# Edits to a minibinder against a TfoX N-terminal domain-containing protein

The target is a TfoX N-terminal domain-containing protein.

Target sequence: MPYDRALADRIRALLDDQPDLTEKAMFGGLAFLVGGAMAVAAGSQGDVMVRVDPAESDGLVADGGAHRMVMRGREMDGWLRVPAAHLDDAALERWVRRGVARASSLRST

Starting binder sequence: SLEAEMENLVIALMFAIMYGNPSAIEKLLVKLISVAKKQVKEKPSKEFKSRLKTLQSMRKDFMKGKVDEEFMKKFFKIMKDVLGL

This is the structural model for those sequences.
């Protein structure tokens, strides 16, 4: 499976009443979109990829439990990866809500 | 909307590049070019025309040398344009 099915089910349950939620299989994960904007994705190793405000990346990484996604040696502000070891139920909910909040803010303008 | 579609395709291309799937990269470039053409048709701005030219150039680069340095320079330009990065 290109993503952790149990993790995807947990995210889906957290978002069962979220308006305008859609899912899209992607390379390396299953993406959850709010109003057409990607909010969060379930990875293949139990990890979560989270869309955040780029200005918040430094603070969120410094808090621990997440690191920036990297493409061809370049760290990507606004895109964080949270390893499975840091994803108890409370942490998963907080990260999912943050990704949804960012995606929703992109739709409100 | 066309800009939301553009954003999602750029994000998908970012992931396809990170996971090294050449077939997915080509398919996504075709889709990106198609959406960019629709944007230019709907609003022929300098910004949308430049975006389209860059994407077309990226596809030419990809067909010659896959994901090389020139391709990546153009893709970072696209990410800055579309995602604000």
């Amino acid at each position: 499976m290109p993503y952790d099915r149990a993790l995807a089910d947990r995210i889906r349950a957290l978002l069962d009443d979220q308006p305008d939620l859609t899912e899209k299989a992607m390379f390396g994960g299953l993406a959850f979109l709010v109003g057409g904007a990607m909010a969060v994705a379930a990875g293949s190793q139990g990890d979560v990829m989270v869309r955040v405000d780029p200005a918040e990346s430094d603070g969120l990484v410094a808090d621990g439990g997440a690191h920036r996604m990297v493409m061809r040696g370049r760290e990507m502000d606004g895109w964080l990866r949270v390893p499975a070891a840091h994803l108890d139920d409370a942490a998963l909910e907080r990260w999912v809500r943050r990704g949804v909040a960012r995606a929703s803010s992109l739709r409100s303008t | 909307s066309l800009e939301a579609e553009m954003e999602n395709l750029v994000i998908a291309l970012m992931f396809a590049i990170m996971y090294g799937n050449p077939s997915a990269i080509e398919k996504l470039l075709v889709k990106l070019i198609s959406v960019a053409k629709k944007q230019v048709k709907e609003k022929p701005s300098k910004e949308f025309k430049s975006r389209l030219k860059t994407l077309q150039s990226m596809r030419k680069d990809f067909m010659k040398g896959k994901v090389d340095e020139e391709f990546m320079k153009k893709f970072f330009k696209i990410m800055k344009d579309v995602l604000g990065l």

All structures and binding effects described here are predicted by computation, and none is measured in a laboratory.

## 1. Glu7Tyr and Met14Ile

Put simply, Glu7Tyr with Met14Ile, both in helix 1, leaves predicted binding about as before. Binder position 7 trades salt bridges with target Arg51 and Arg107 for packing against Ala37 and hydrogen bonds to Arg51 and the Met38 backbone, which may compensate. Binder Ile14 retains target Met71, Met76 and Trp79. The starting design remains the current lead.

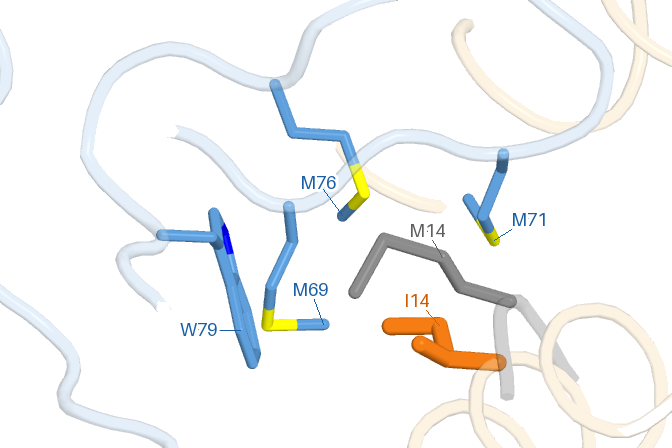
Met14Ile near target Met69, Met71, Met76 and Trp79, with the old side chain gray, the new one orange and target residues blue. These views use one predicted model apiece and draw its polar contacts as dashes; the discussion ignores those that don't recur across predictions.

## 2. Ala16Asn and Val67Tyr

Modeled here are Ala16Asn in helix 1 and Val67Tyr in a loop, and together they appear to impair binding. In the current lead, Ala16 rests against target Phe27 and Val67 against target Arg72. The candidate cannot be placed reliably on the target, so its contacts offer no explanation.

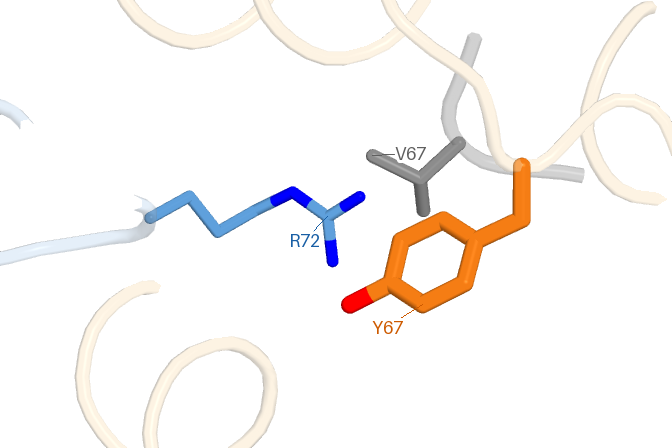
Val67Tyr beside target Arg72.

## 3. Val67Asp

Against the target, the Val67Asp form is predicted to perform worse than the current lead. Binder Val67 meets target Arg72 through packing and a backbone hydrogen bond. Aspartate might seem a natural partner for arginine, but no dependable bound arrangement emerges, and the cause remains uncertain.

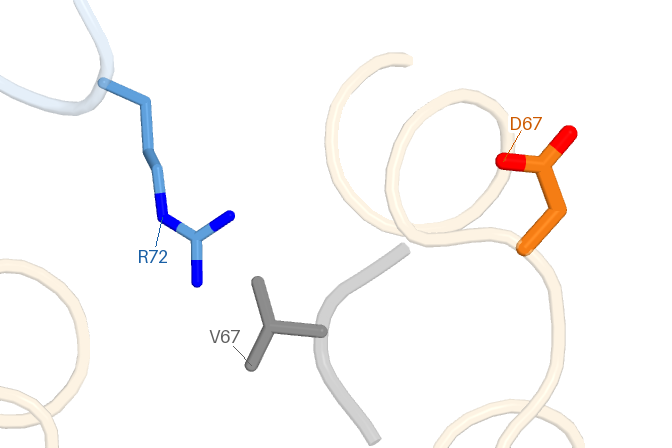
Val67Asp, overlaid on the earlier design's pose, beside target Arg72.

## 4. Ala4Ile and Ile11Thr

With Ala4Ile and Ile11Thr in helix 1, the binder is expected to stick about as tightly as before. Binder position 4 stays peripheral, while Thr11 keeps target Met26 and exchanges Trp79 for Met38, perhaps an even trade. Neither edit is kept.

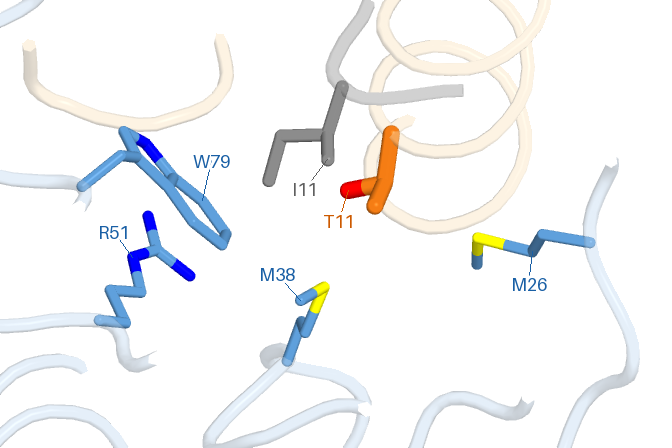
Ile11Thr among target Met26, Met38, Arg51 and Trp79.

## 5. Asn21Lys and Phe76Met

This candidate combines Asn21Lys in a loop with Phe76Met in helix 4, and the pair appears to enhance modeled binding. Binder position 21 still touches target Phe27, while position 76 keeps target Arg74 and releases Met71.

Elsewhere, binder Glu69 gains a salt bridge with target Arg74, and binder Phe15 and Ile17 reach target Phe27 and Arg72, respectively. These indirect gains may explain the result, though neither edit can be credited alone. Both are carried forward.

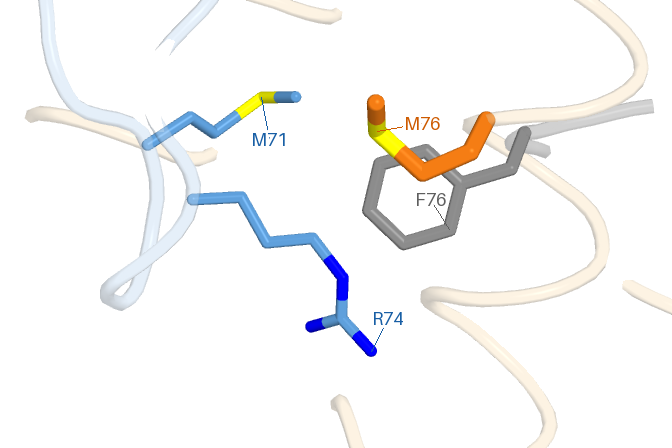
Phe76Met beside target Met71 and Arg74.

## 6. Ile78Val

The Ile78Val form is computed to perform on a par with the current lead. Neither side chain at this helix 4 position touches the target consistently, which probably explains the tolerance. A new hydrogen bond from binder Tyr19 to target Arg81 brings no evident benefit, and Ile78 stays.

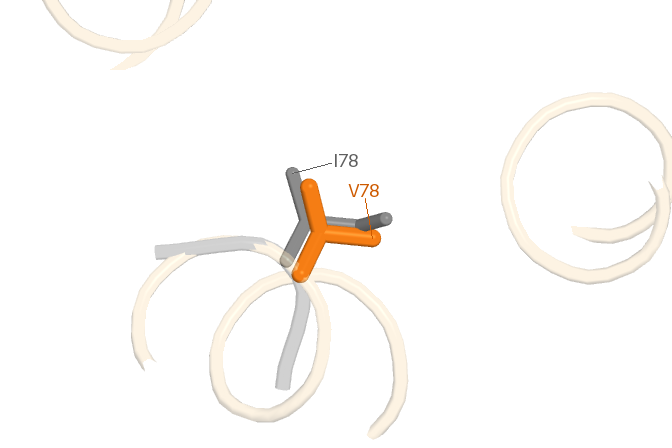
Ile78Val, with no target residue close enough to draw.

## 7. Met79Tyr

Put simply, Met79Tyr is predicted to make this binder stick far more tightly. The helix 4 methionine lies against target Met71 and Met76. Tyrosine keeps the latter and hydrogen bonds to the backbone of target Asp77. Binder Leu85 also reaches that aspartate, although binder Phe15 and Tyr19 lose some packing.

A ring tipped with a hydroxyl plausibly suits a loop offering both nonpolar surface and exposed backbone. This candidate becomes the current lead.

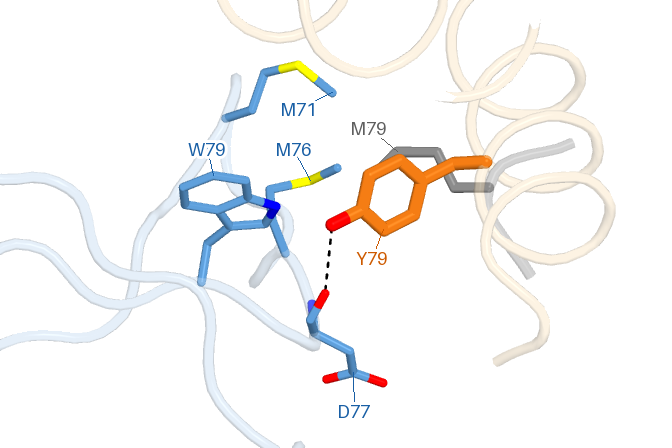
Met79Tyr among target Met71, Met76, Asp77 and Trp79.

## 8. Asn8Leu and Tyr79Arg

Modeled in this case are Asn8Leu and Tyr79Arg, which appear to impair binding severely. In helix 1, position 8 gives up a hydrogen bond to the target Gly36 backbone and contact with Met38, settling against Lys24, Met26 and Leu33. Binder Arg79 keeps tyrosine's partners but brings positive charge to an arginine-rich surface. Either change could be responsible, and both are discarded.

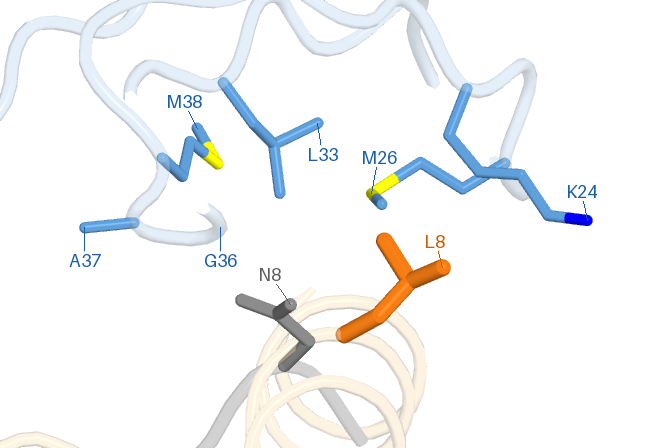
Asn8Leu near target Lys24, Met26, Leu33, Gly36, Ala37 and Met38.

## 9. Glu7Arg

The Glu7Arg form is predicted to perform far worse than the current lead. Salt bridges with target Arg51 and Arg107 vanish, and binder Arg7 only grazes target Leu106 and Thr109. Since the earlier candidate with neutral Tyr7 tolerates losing those bridges, charge repulsion is the likelier cause.

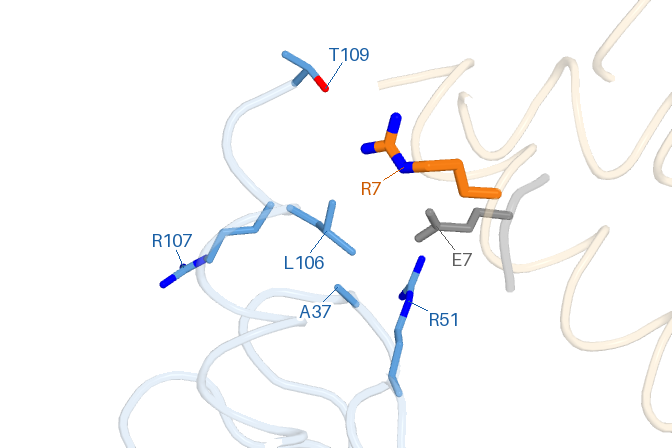
Glu7Arg near target Ala37, Arg51, Leu106, Arg107 and Thr109.

## 10. Lys73Trp and Met76Leu

Together, Lys73Trp and Met76Leu in helix 4 are expected to make the binder stick less tightly. Binder Trp73 leans on target Arg74, which lysine only brushes, but Leu76 largely withdraws from target Arg74 and Met76. Binder Met72 also loses target Met71 and Arg74. The looser packing may outweigh the added ring.

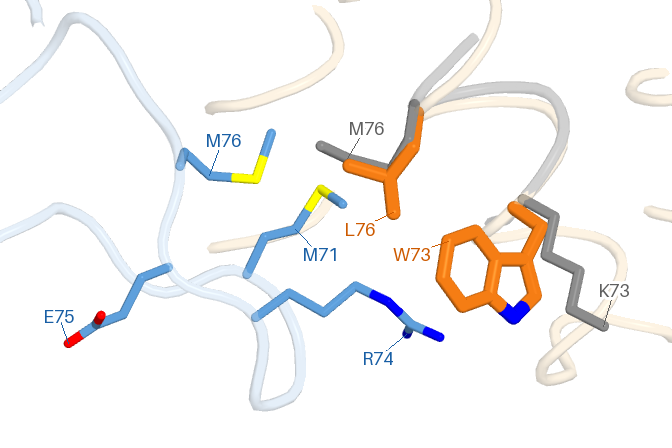
Met76Leu and Lys73Trp beside target Met71, Arg74, Glu75 and Met76.

## 11. Gly20Val and Glu69Gln

The model here carries Gly20Val in a loop and Glu69Gln in helix 4, and predicted binding weakens. Binder position 20 shifts its marginal contact from target Phe27 to Arg72. Uncharged Gln69 loses the salt bridge to target Arg74, a plausible cause, although the edits are not tested separately.

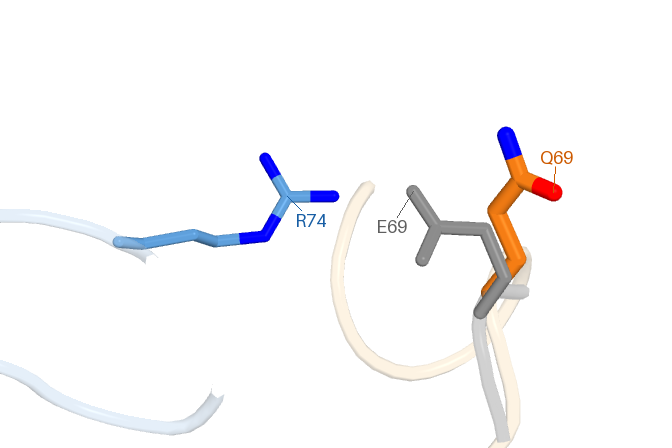
Glu69Gln beside target Arg74.

## 12. Ala4Glu

Against the target, the Ala4Glu form is computed to roughly match the current lead. Alanine hardly reaches target Arg107, whereas glutamate lies against it and forms a salt bridge. Competition from water may limit the value of such a peripheral pair. The edit is not kept.

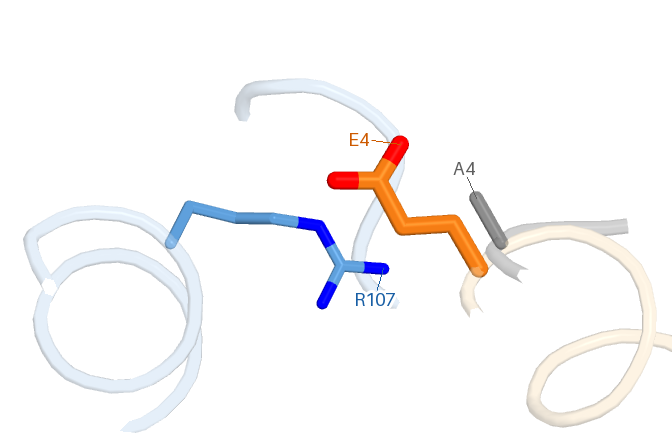
Ala4Glu beside target Arg107.

## 13. Tyr19Glu and Met72Gln

In short, Tyr19Glu with Met72Gln loosens the binder's predicted hold. Position 19 in helix 1 still touches target Gly28. In helix 4, Gln72 retains target Arg72 but loses Met71 and Arg74. A polar amide may replace methionine poorly there, though Glu19 could also contribute.

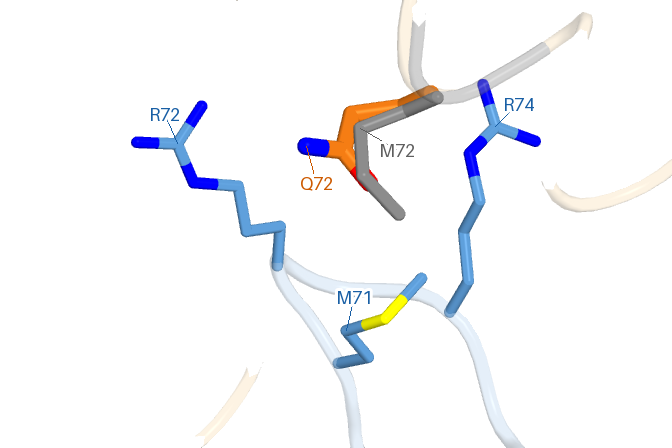
Met72Gln beside target Met71, Arg72 and Arg74.

## 14. Phe15Leu

What is modeled in this case is Phe15Leu, and it appears to impair binding. From helix 1, phenylalanine spans target Met26, Met49 and Met69, while leucine reaches only Met26 and Phe27. Binder Met14 also loses target Trp79. The broad aromatic ring probably fills this methionine cluster better.

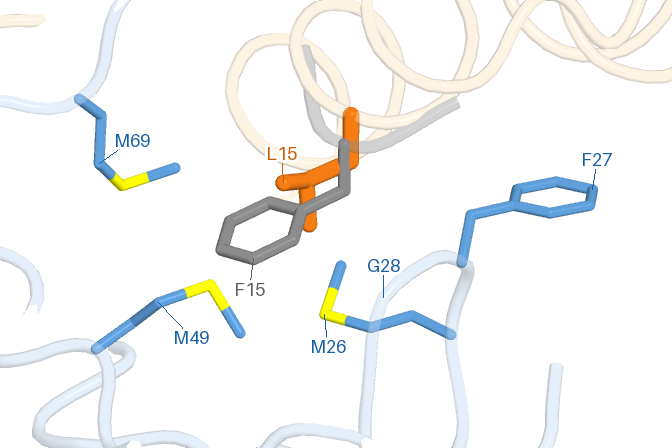
Phe15Leu among target Met26, Phe27, Gly28, Met49 and Met69.

## 15. Tyr79Glu

The Tyr79Glu form is predicted to fall far below the current lead. Binder Tyr79 engages target Met76 and the Asp77 backbone, but this candidate has no trustworthy placement for comparison. Loss of the ring and repulsion from the aspartate are possible reasons.

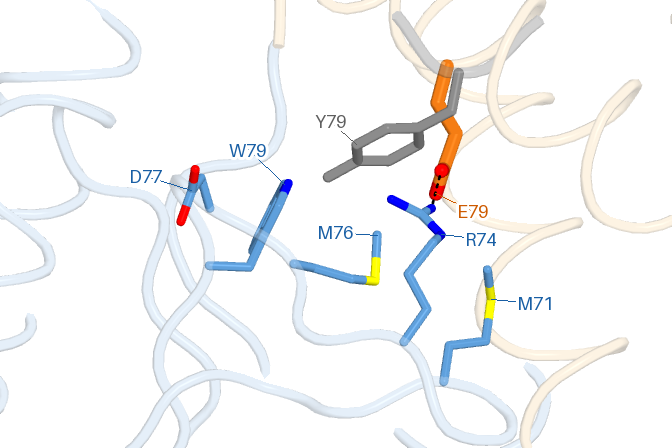
Tyr79Glu near target Met71, Arg74, Met76, Asp77 and Trp79.

## 16. Ala12Leu and Lys73Asp

Put simply, Ala12Leu with Lys73Asp is expected to make the binder stick more tightly. In helix 1, Ala12 only skims target Met26, whereas leucine nestles against Lys24, Met26 and Met38. In helix 4, Asp73 replaces a like charge near target Arg74 with a salt bridge, and the binder Glu69 backbone gains a hydrogen bond to that arginine. Either edit or both may help, and the pair enters the current lead.

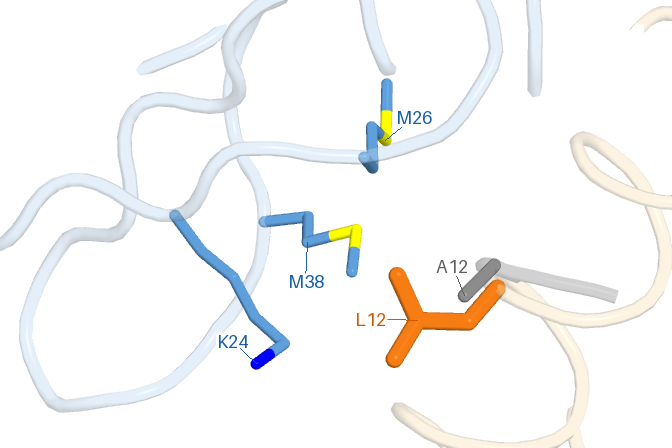
Ala12Leu beside target Lys24, Met26 and Met38.

## 17. Ala4Ile and Leu83Ser

Modeled together, Ala4Ile and Leu83Ser appear to impair binding. Binder position 4 moves its faint contact from target Arg107 to Gly36, position 83 loses a faint one with target Arg51, and binder Met14 loses target Met69. These shifts explain little. Because an earlier candidate tolerates Ala4Ile, serine destabilizing helix 4 is one possibility. Neither edit is kept.

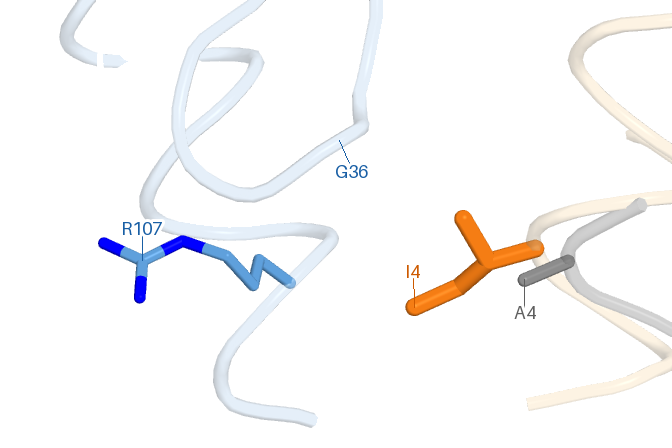
Ala4Ile near target Gly36 and Arg107.

## What the target wants from a binder

The best design overall is candidate 16, which carries Ala12Leu, Asn21Lys, Lys73Asp, Phe76Met and Met79Tyr. It is predicted to bind far better than the start, with a confidently modeled interface.

Final binder sequence: SLEAEMENLVILLMFAIMYGKPSAIEKLLVKLISVAKKQVKEKPSKEFKSRLKTLQSMRKDFMKGKVDEEFMDKFMKIYKDVLGL

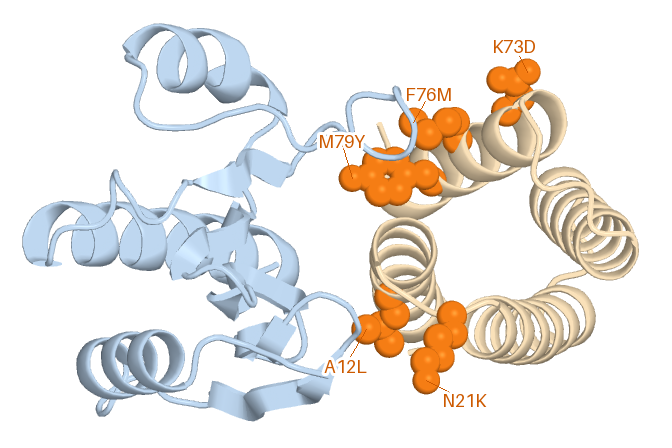
The final complex, with the target pale blue, the binder pale orange and side chains that differ from the start as orange spheres.

The predictions favor nonpolar side chains at binder positions 11, 12, 14, 15, 17 and 18, covering the target's methionines and Trp79. Phenylalanine is preferred to leucine at 15, and leucine at 12 belongs to a favorable pair. In helix 4, binder Met72, Phe75 and Met76 cover the target loop from Met71 to Met76. Tyrosine at binder position 79, combining packing with a hydrogen bond to the target backbone, gives the clearest single gain.

Around this core, the predictions favor acidic side chains, with binder Glu7 facing target Arg51 and binder Glu69 and Asp73 facing target Arg74. An extra salt bridge from position 4 adds little. In the binder, they disfavor arginine at 7, glutamate at 79 and aspartate at 67. With less certainty, because the edits come in pairs, they also disfavor losing the Asn8 hydrogen bond, the Glu69 charge or the methionine packing at 72 and 76.